# Varying a nanobody against thiamine-triphosphatase

This site on thiamine-triphosphatase poses a problem of mixed chemistry. Its strands and loops set hydrophobic side chains among charged and polar ones, so a binder must cover greasy surface while compensating polar groups for the water they lose.

Target sequence: MMLRSLPAFSGILEVERKFCSFAVQELTANNGTPRFQSIRSLGQWKIHDVYYDRSNLLSSAGVWIRQRNGQWEAKVKKGGNFTNSRFEELSDPRDISRCIRDLTGIESTEQQQFGLKCIASLSTIRKAWIADSEFRIVLDTMDFGHTVGEVELQQQANFRAAMGSSIEQQKQKRMQEMDDRIAKFMERYSWAFCPGEPKGKLTAYFERDTA

Starting nanobody: QVQLVESGGGLVQAGGSLRLSCAASGRSISGYTVGWFRQAPGKEREIVGAINARGTDTYYADSVRGRVTISRDYAQNTVYLQMNSLKPEDTAVYYCAAVKTSNVESVFFIAVAEYWGQGTQVTVSS

In silico complex, binder last:
Amino acid sequence: MMLRSLPAFSGILEVERKFCSFAVQELTANNGTPRFQSIRSLGQWKIHDVYYDRSNLLSSAGVWIRQRNGQWEAKVKKGGNFTNSRFEELSDPRDISRCIRDLTGIESTEQQQFGLKCIASLSTIRKAWIADSEFRIVLDTMDFGHTVGEVELQQQANFRAAMGSSIEQQKQKRMQEMDDRIAKFMERYSWAFCPGEPKGKLTAYFERDTA
Amino acid sequence: QVQLVESGGGLVQAGGSLRLSCAASGRSISGYTVGWFRQAPGKEREIVGAINARGTDTYYADSVRGRVTISRDYAQNTVYLQMNSLKPEDTAVYYCAAVKTSNVESVFFIAVAEYWGQGTQVTVSS
């Protein structure tokens, strides 16, 4: 046990992998081999997302700000590519405001939409499941016709700086472990997921009108 | 630090009602989404429902939908689970959990809870 005043981190880490669609008509316990150890439907969700930025300033820094069903959220990319992504999630408006100020110098509040402008507005129908007690599987269909799925894990993480191990190193190690678990899960149940190159929601949104 | 204490459990006959409380101490949980979970012997812990930080959105599992209501009292720093029309299959230890998120969707991941209560037993007799 070292110093009690060492830097600390407390927050939610999110790791996900995208897929194009299901390879089965229904996602149930009996649709493939091996079978899920457990699977439970979380139902269908209607989601409305409004994304905010300023001339790609935040997205270029790996930060996405949105209102989902009226609730502010920021995702800060910590690694991966567009098909497997690692995020730190922010939901407290003070944390979001601080994140934006650190990146842009803009001092602003939630009521001022953090000084940002709407860049995208889309509605999604989400079907969701929990598989093997811990993996969330979603299939999203956007109002402009695009479909994409995700397998994800989220964890609350609490880290302290330590000799030889920075907070960022601890975050990266944890997220690598989470990604490895998603990869093993998707390989074990490969019968459930269509192969292909999935396209994320925002990428598909901005490409929707190009012919 | 935050400590969560559930109360209001007990023995009740089928068809009865109970109101569970999740009282937070140490610090306000007004910025937290709160989930209610239950665990019966030999079964995995499962979500019952959740209420977001602002109290504007709720989620209820299909097994309890229509029979439970989650509410919160910011002045008392407490979240409630009102359960009606109780069934023997509702017998379990009930836990509350606080998650630092704006959305109820994150509550489905047991690993996202920053704080857990110790649990309160609910027993529903026939």

All structures and binding outcomes here were predicted by computation, not measured in an assay. Numbering is sequential along each chain and follows no antibody scheme. Every mutation was in the binder's CDR2 or CDR3 loop.

## Trial 1: Phe109 to Ile

The Phe109 to Ile mutation severely compromised predicted affinity relative to the starting design. In CDR3, Phe109 had rested against the target's Arg136, Glu152, Leu153 and Gln154, of which isoleucine reached only Gln154. A shorter, branched side chain probably could not cover the same stretch of strand surface.

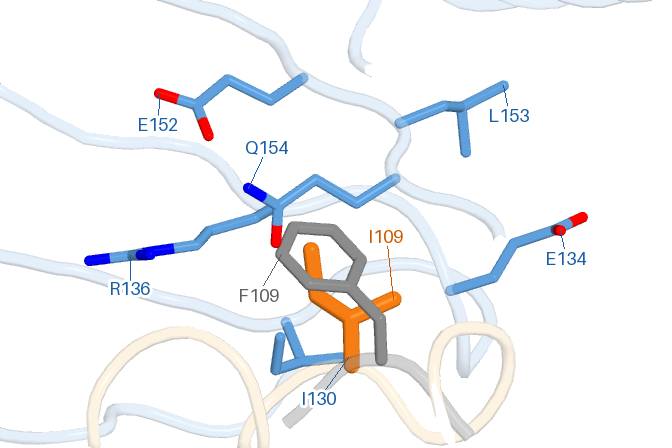
Phe109 to Ile, with the old side chain gray, the new one orange, and target residues including Arg136, Glu152, Leu153 and Gln154 blue. Only one of the repeated predictions is pictured each time, with dashes for its possible hydrogen bonds; the text follows the consensus of the predictions, so the two can differ.

## Trial 2: Lys100 to Met

Predicted binding after Lys100 to Met was worse than that of the starting design. The CDR3 lysine had formed a salt bridge with target Asp92 and a backbone hydrogen bond to Ser91. Uncharged methionine only grazed the target's Ile12 and Ser91, apparently a poor exchange.

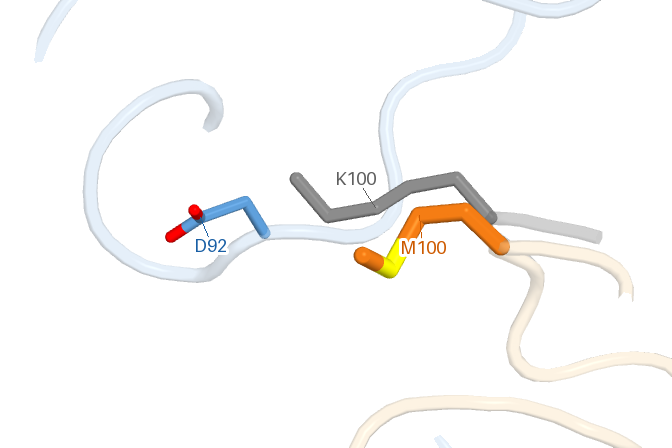
Lys100 to Met, shown with target Asp92.

## Trial 3: Glu114 to Gln

Glu114 to Gln gave a better predicted binder and was carried forward. In CDR3, glutamate had leaned on target Gln156, whereas glutamine lightly touched Ser10, Gln156 and Asn158. Removing a charge beside these neutral groups may have lowered the cost of shedding water. Elsewhere, hydrogen bonds shifted and salt bridges were lost, including that of binder Lys100, so the contacts offered no simple explanation.

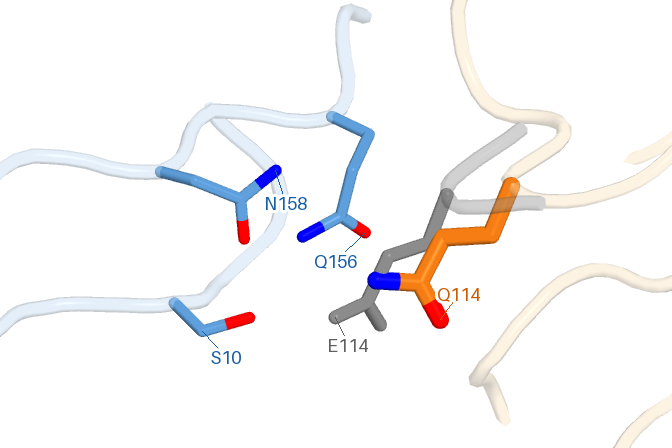
Glu114 to Gln, shown with target Ser10, Gln156 and Asn158.

## Trial 4: Phe109 to Leu

With Phe109 to Leu, the binder was predicted to bind far less tightly than the best design so far. Leucine met the target's Ile130, Arg136 and Gln154 but gave up Glu152 and Leu153. Hydrophobicity alone seemed insufficient without the flat ring.

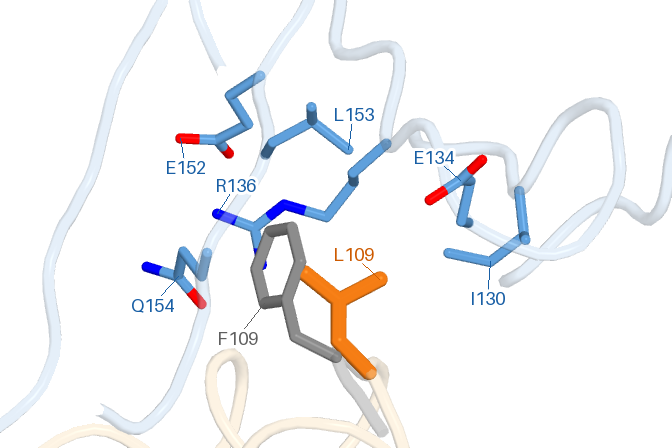
Phe109 to Leu, with target residues including Ile130, Arg136, Glu152 and Gln154.

## Trial 5: Ser102 to Asn

The computed outcome of Ser102 to Asn for target engagement was an improvement, and the mutation was kept. The CDR3 serine had sat against target Gln71 and hydrogen-bonded to the Trp72 backbone. Asparagine instead bonded to Gln71 and, through its own backbone, to Ser91. Neighboring binder Thr101 gained contacts with target Ile12 and Ser91, suggesting that the loop had settled more snugly.

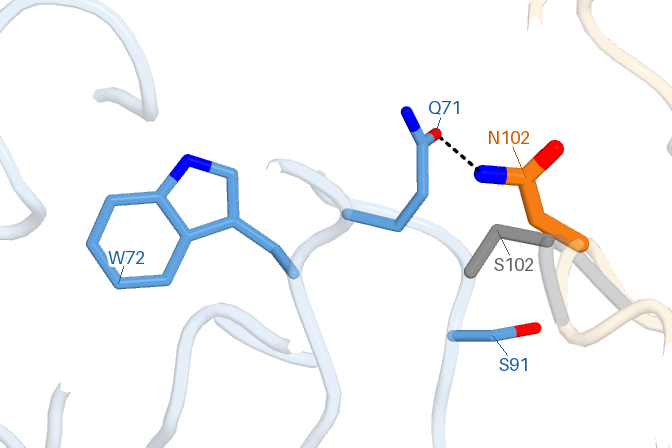
Ser102 to Asn, shown with target Gln71, Trp72 and Ser91.

## Trial 6: Asp57 to Asn

In the model, Asp57 to Asn left the binder better at binding the target, and it too was kept. The CDR2 aspartate had lacked a stable partner, while asparagine hydrogen-bonded to the backbone of target Asn69. An amide can donate a hydrogen bond where a carboxylate cannot, which plausibly explained the gain.

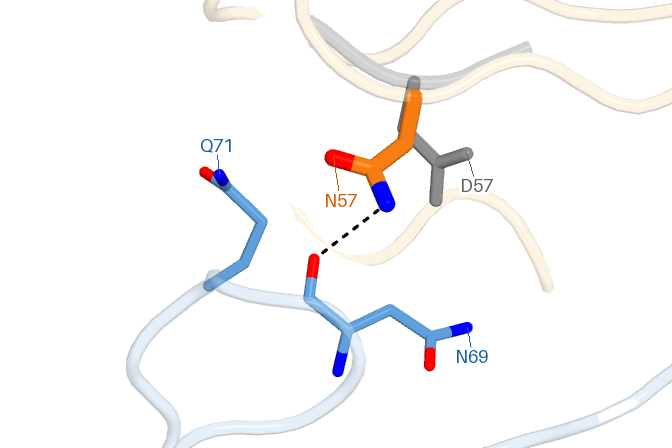
Asp57 to Asn, shown with target Asn69 and Gln71.

## Trial 7: Tyr59 to Thr

The Tyr59 to Thr mutation sharply reduced predicted affinity. This CDR2 tyrosine had lain against target Trp45 and hydrogen-bonded to the Leu42 backbone. Threonine also carries a hydroxyl, but it made no lasting contact, presumably because it was too short.

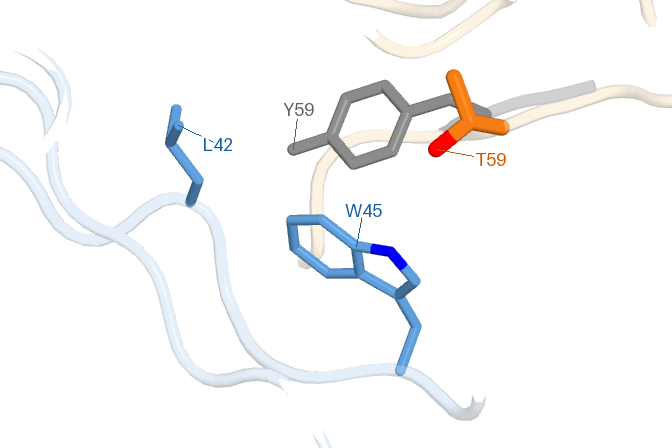
Tyr59 to Thr, shown with target Leu42 and Trp45.

## Trial 8: Ile110 to Pro

Modelled binding after Ile110 to Pro was on par with that of the best design so far, and isoleucine stayed. It had only brushed target Ser133, while proline nestled against Glu134. This CDR3 side chain seemed to contribute little either way.

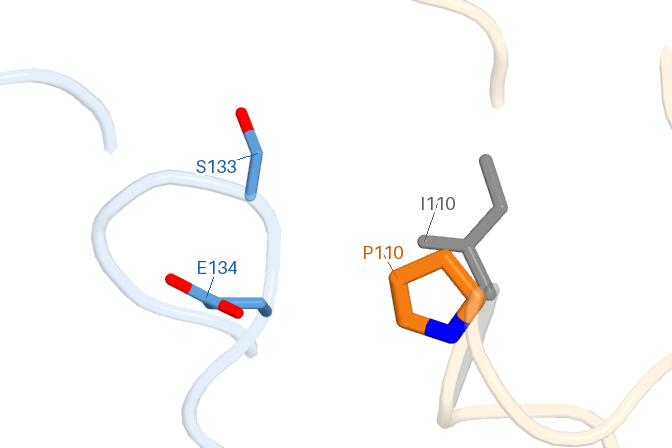
Ile110 to Pro, shown with target Ser133 and Glu134.

## Trial 9: Val99 to Ala

Val99 to Ala brought essentially no change in predicted binding and was not kept. The CDR3 valine's glancing contact with target Ile12 disappeared, and had probably been worth little.

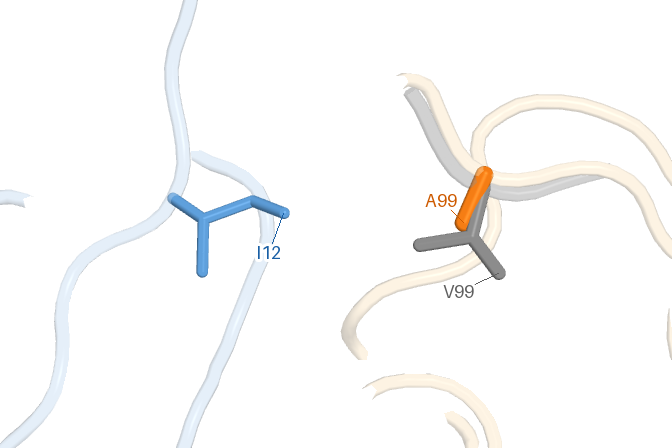
Val99 to Ala, shown with target Ile12.

## Trial 10: Thr56 to Gly

With Thr56 to Gly, the binder was expected to bind about as tightly, and threonine stayed. Its hydrogen bond to target Gln71 dwindled to a faint touch with glycine. However, its CDR2 neighbors Asn52 and Asn57 picked up contacts with Gln71, which may have compensated.

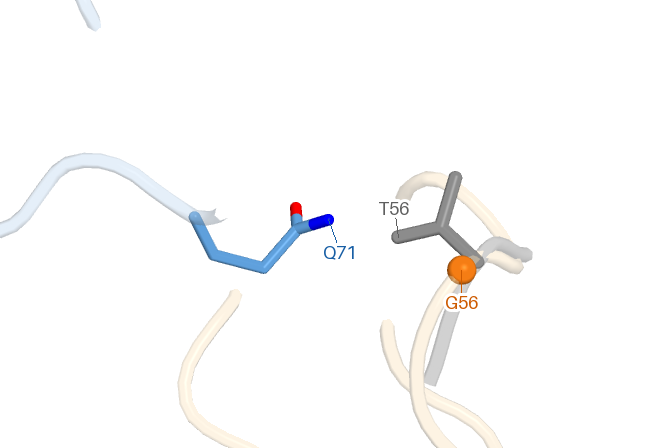
Thr56 to Gly, shown with target Gln71.

## Trial 11: Asn52 to His

The predicted outcome of Asn52 to His for target engagement was a loss. Histidine pressed against target Gln71, which asparagine had only skimmed. Binder Asn102 traded its bond to Gln71 for other contacts, and Asn57 lost its bond to target Asn69. The bulkier ring may have disturbed this polar network.

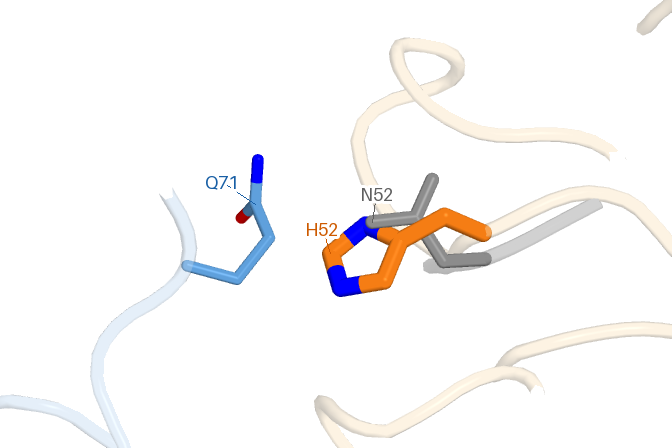
Asn52 to His, shown with target Gln71.

## Trial 12: Asn103 to Gly

In the model, Asn103 to Gly left the binder much worse at binding the target. The CDR3 asparagine had hydrogen-bonded to target Glu89, whereas glycine found no steady partner. Binder Thr56 and Asn57 also lost their hydrogen bonds, so added flexibility may have unsettled the interface beyond CDR3.

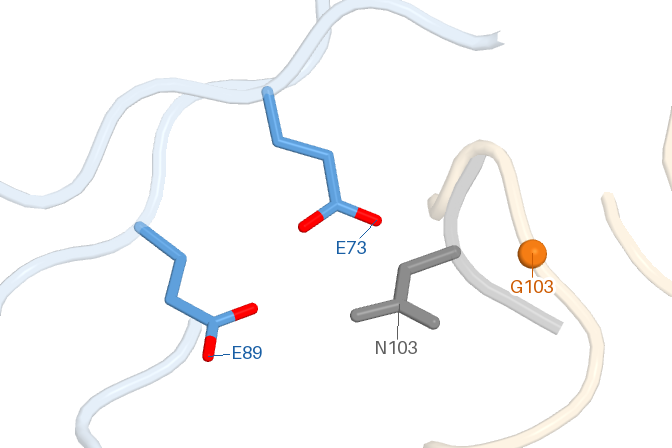
Asn103 to Gly, shown with target Glu73 and Glu89.

## Trial 13: Ala111 to Ser

The Ala111 to Ser mutation spared predicted affinity but was not adopted. In CDR3, alanine had touched target Gln155 and paired backbone to backbone with Gln156. Serine instead hydrogen-bonded to the Gln154 backbone, apparently an even trade.

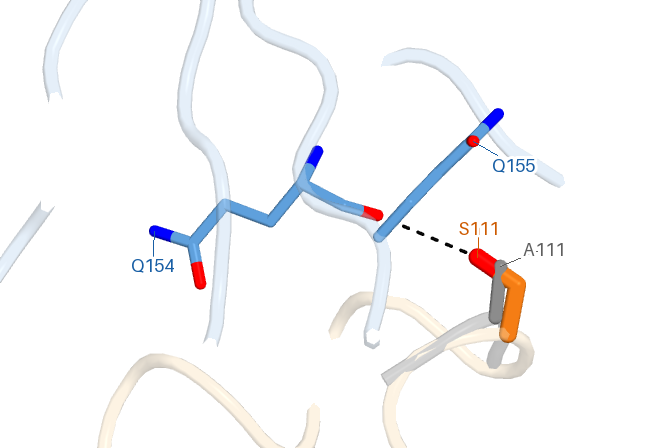
Ala111 to Ser, shown with target Gln154 and Gln155.

## Trial 14: Phe108 to Tyr

Predicted binding after Phe108 to Tyr was far worse than that of the best design so far. Either ring at this CDR3 position lay against the target's Leu42, Trp45 and Arg136, so local contacts did not explain the drop. Binder Asn57 lost its bond to target Asn69, and the added hydroxyl may have been costly to bury.

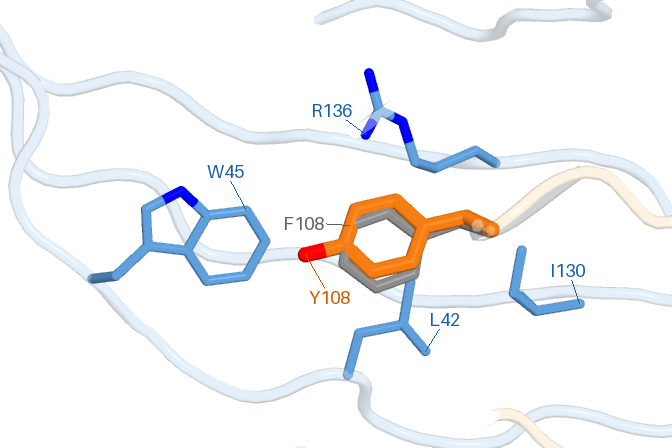
Phe108 to Tyr, shown with target Leu42, Trp45, Ile130 and Arg136.

## Trial 15: Phe109 to Tyr

Phe109 to Tyr gave a much worse predicted binder. Tyrosine gained a hydrogen bond to target Arg136 but lost contact with Glu152, while binder Ala111 lost its hold on target Gln155 and Gln156. Accommodating the hydroxyl may have displaced the loop. Together with isoleucine and leucine, this suggested a need for a flat ring without a polar tip.

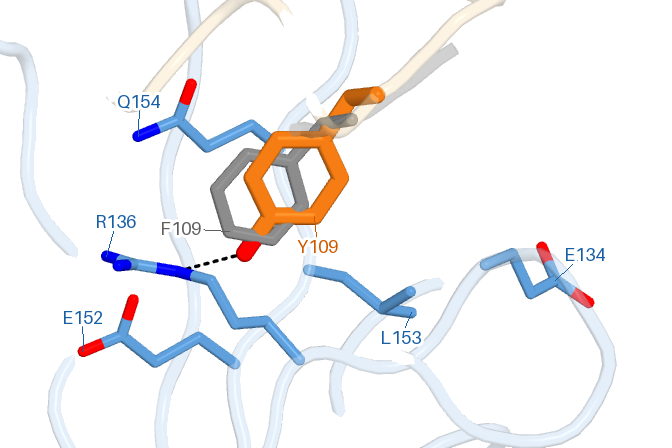
Phe109 to Tyr, with target residues including Arg136, Glu152, Leu153 and Gln154.

## The resulting design

The best design overall combined Asp57 to Asn, Ser102 to Asn and Glu114 to Gln. Its predicted binding was far better than that of the start, and its interface was modelled with confidence.

Final sequence: QVQLVESGGGLVQAGGSLRLSCAASGRSISGYTVGWFRQAPGKEREIVGAINARGTNTYYADSVRGRVTISRDYAQNTVYLQMNSLKPEDTAVYYCAAVKTNNVESVFFIAVAQYWGQGTQVTVSS

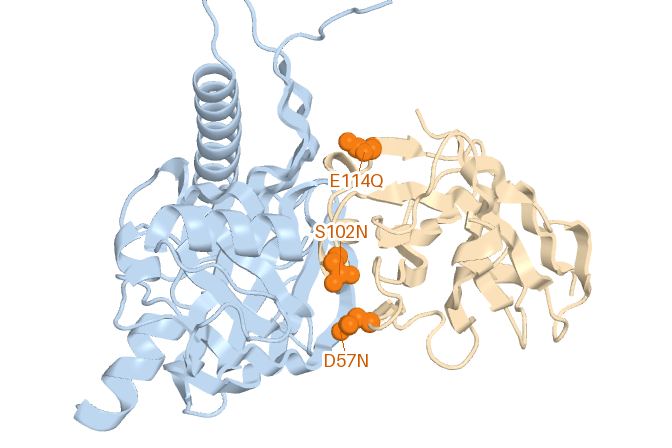
The whole final complex, with the target pale blue, the binder pale orange and the side chains that differ from the start as orange spheres.

## What this target wants from a binder

The predictions favored an aromatic core on the binder: Tyr59 and Phe108 against the target's Leu42 and Trp45, and Phe109 across its Arg136 and Glu152 to Gln154. Around that core they favored neutral amides, with binder Asn57 at the target's Asn69 backbone, Asn102 at its Gln71, Asn103 at its Glu89 and Gln114 at its Ser10 and Gln156. Salt bridges also tied binder Glu44, Glu46 and Glu105 to target arginines, and binder Arg54 to target Glu110, though no trial tested these positions.

Binder positions 56, 99, 110 and 111 tolerated the substitutions tried, without benefit. The predictions disfavored removing the rings at 59 or 109, adding a hydroxyl at 108 or 109, and placing histidine at 52, methionine at 100 or glycine at 103.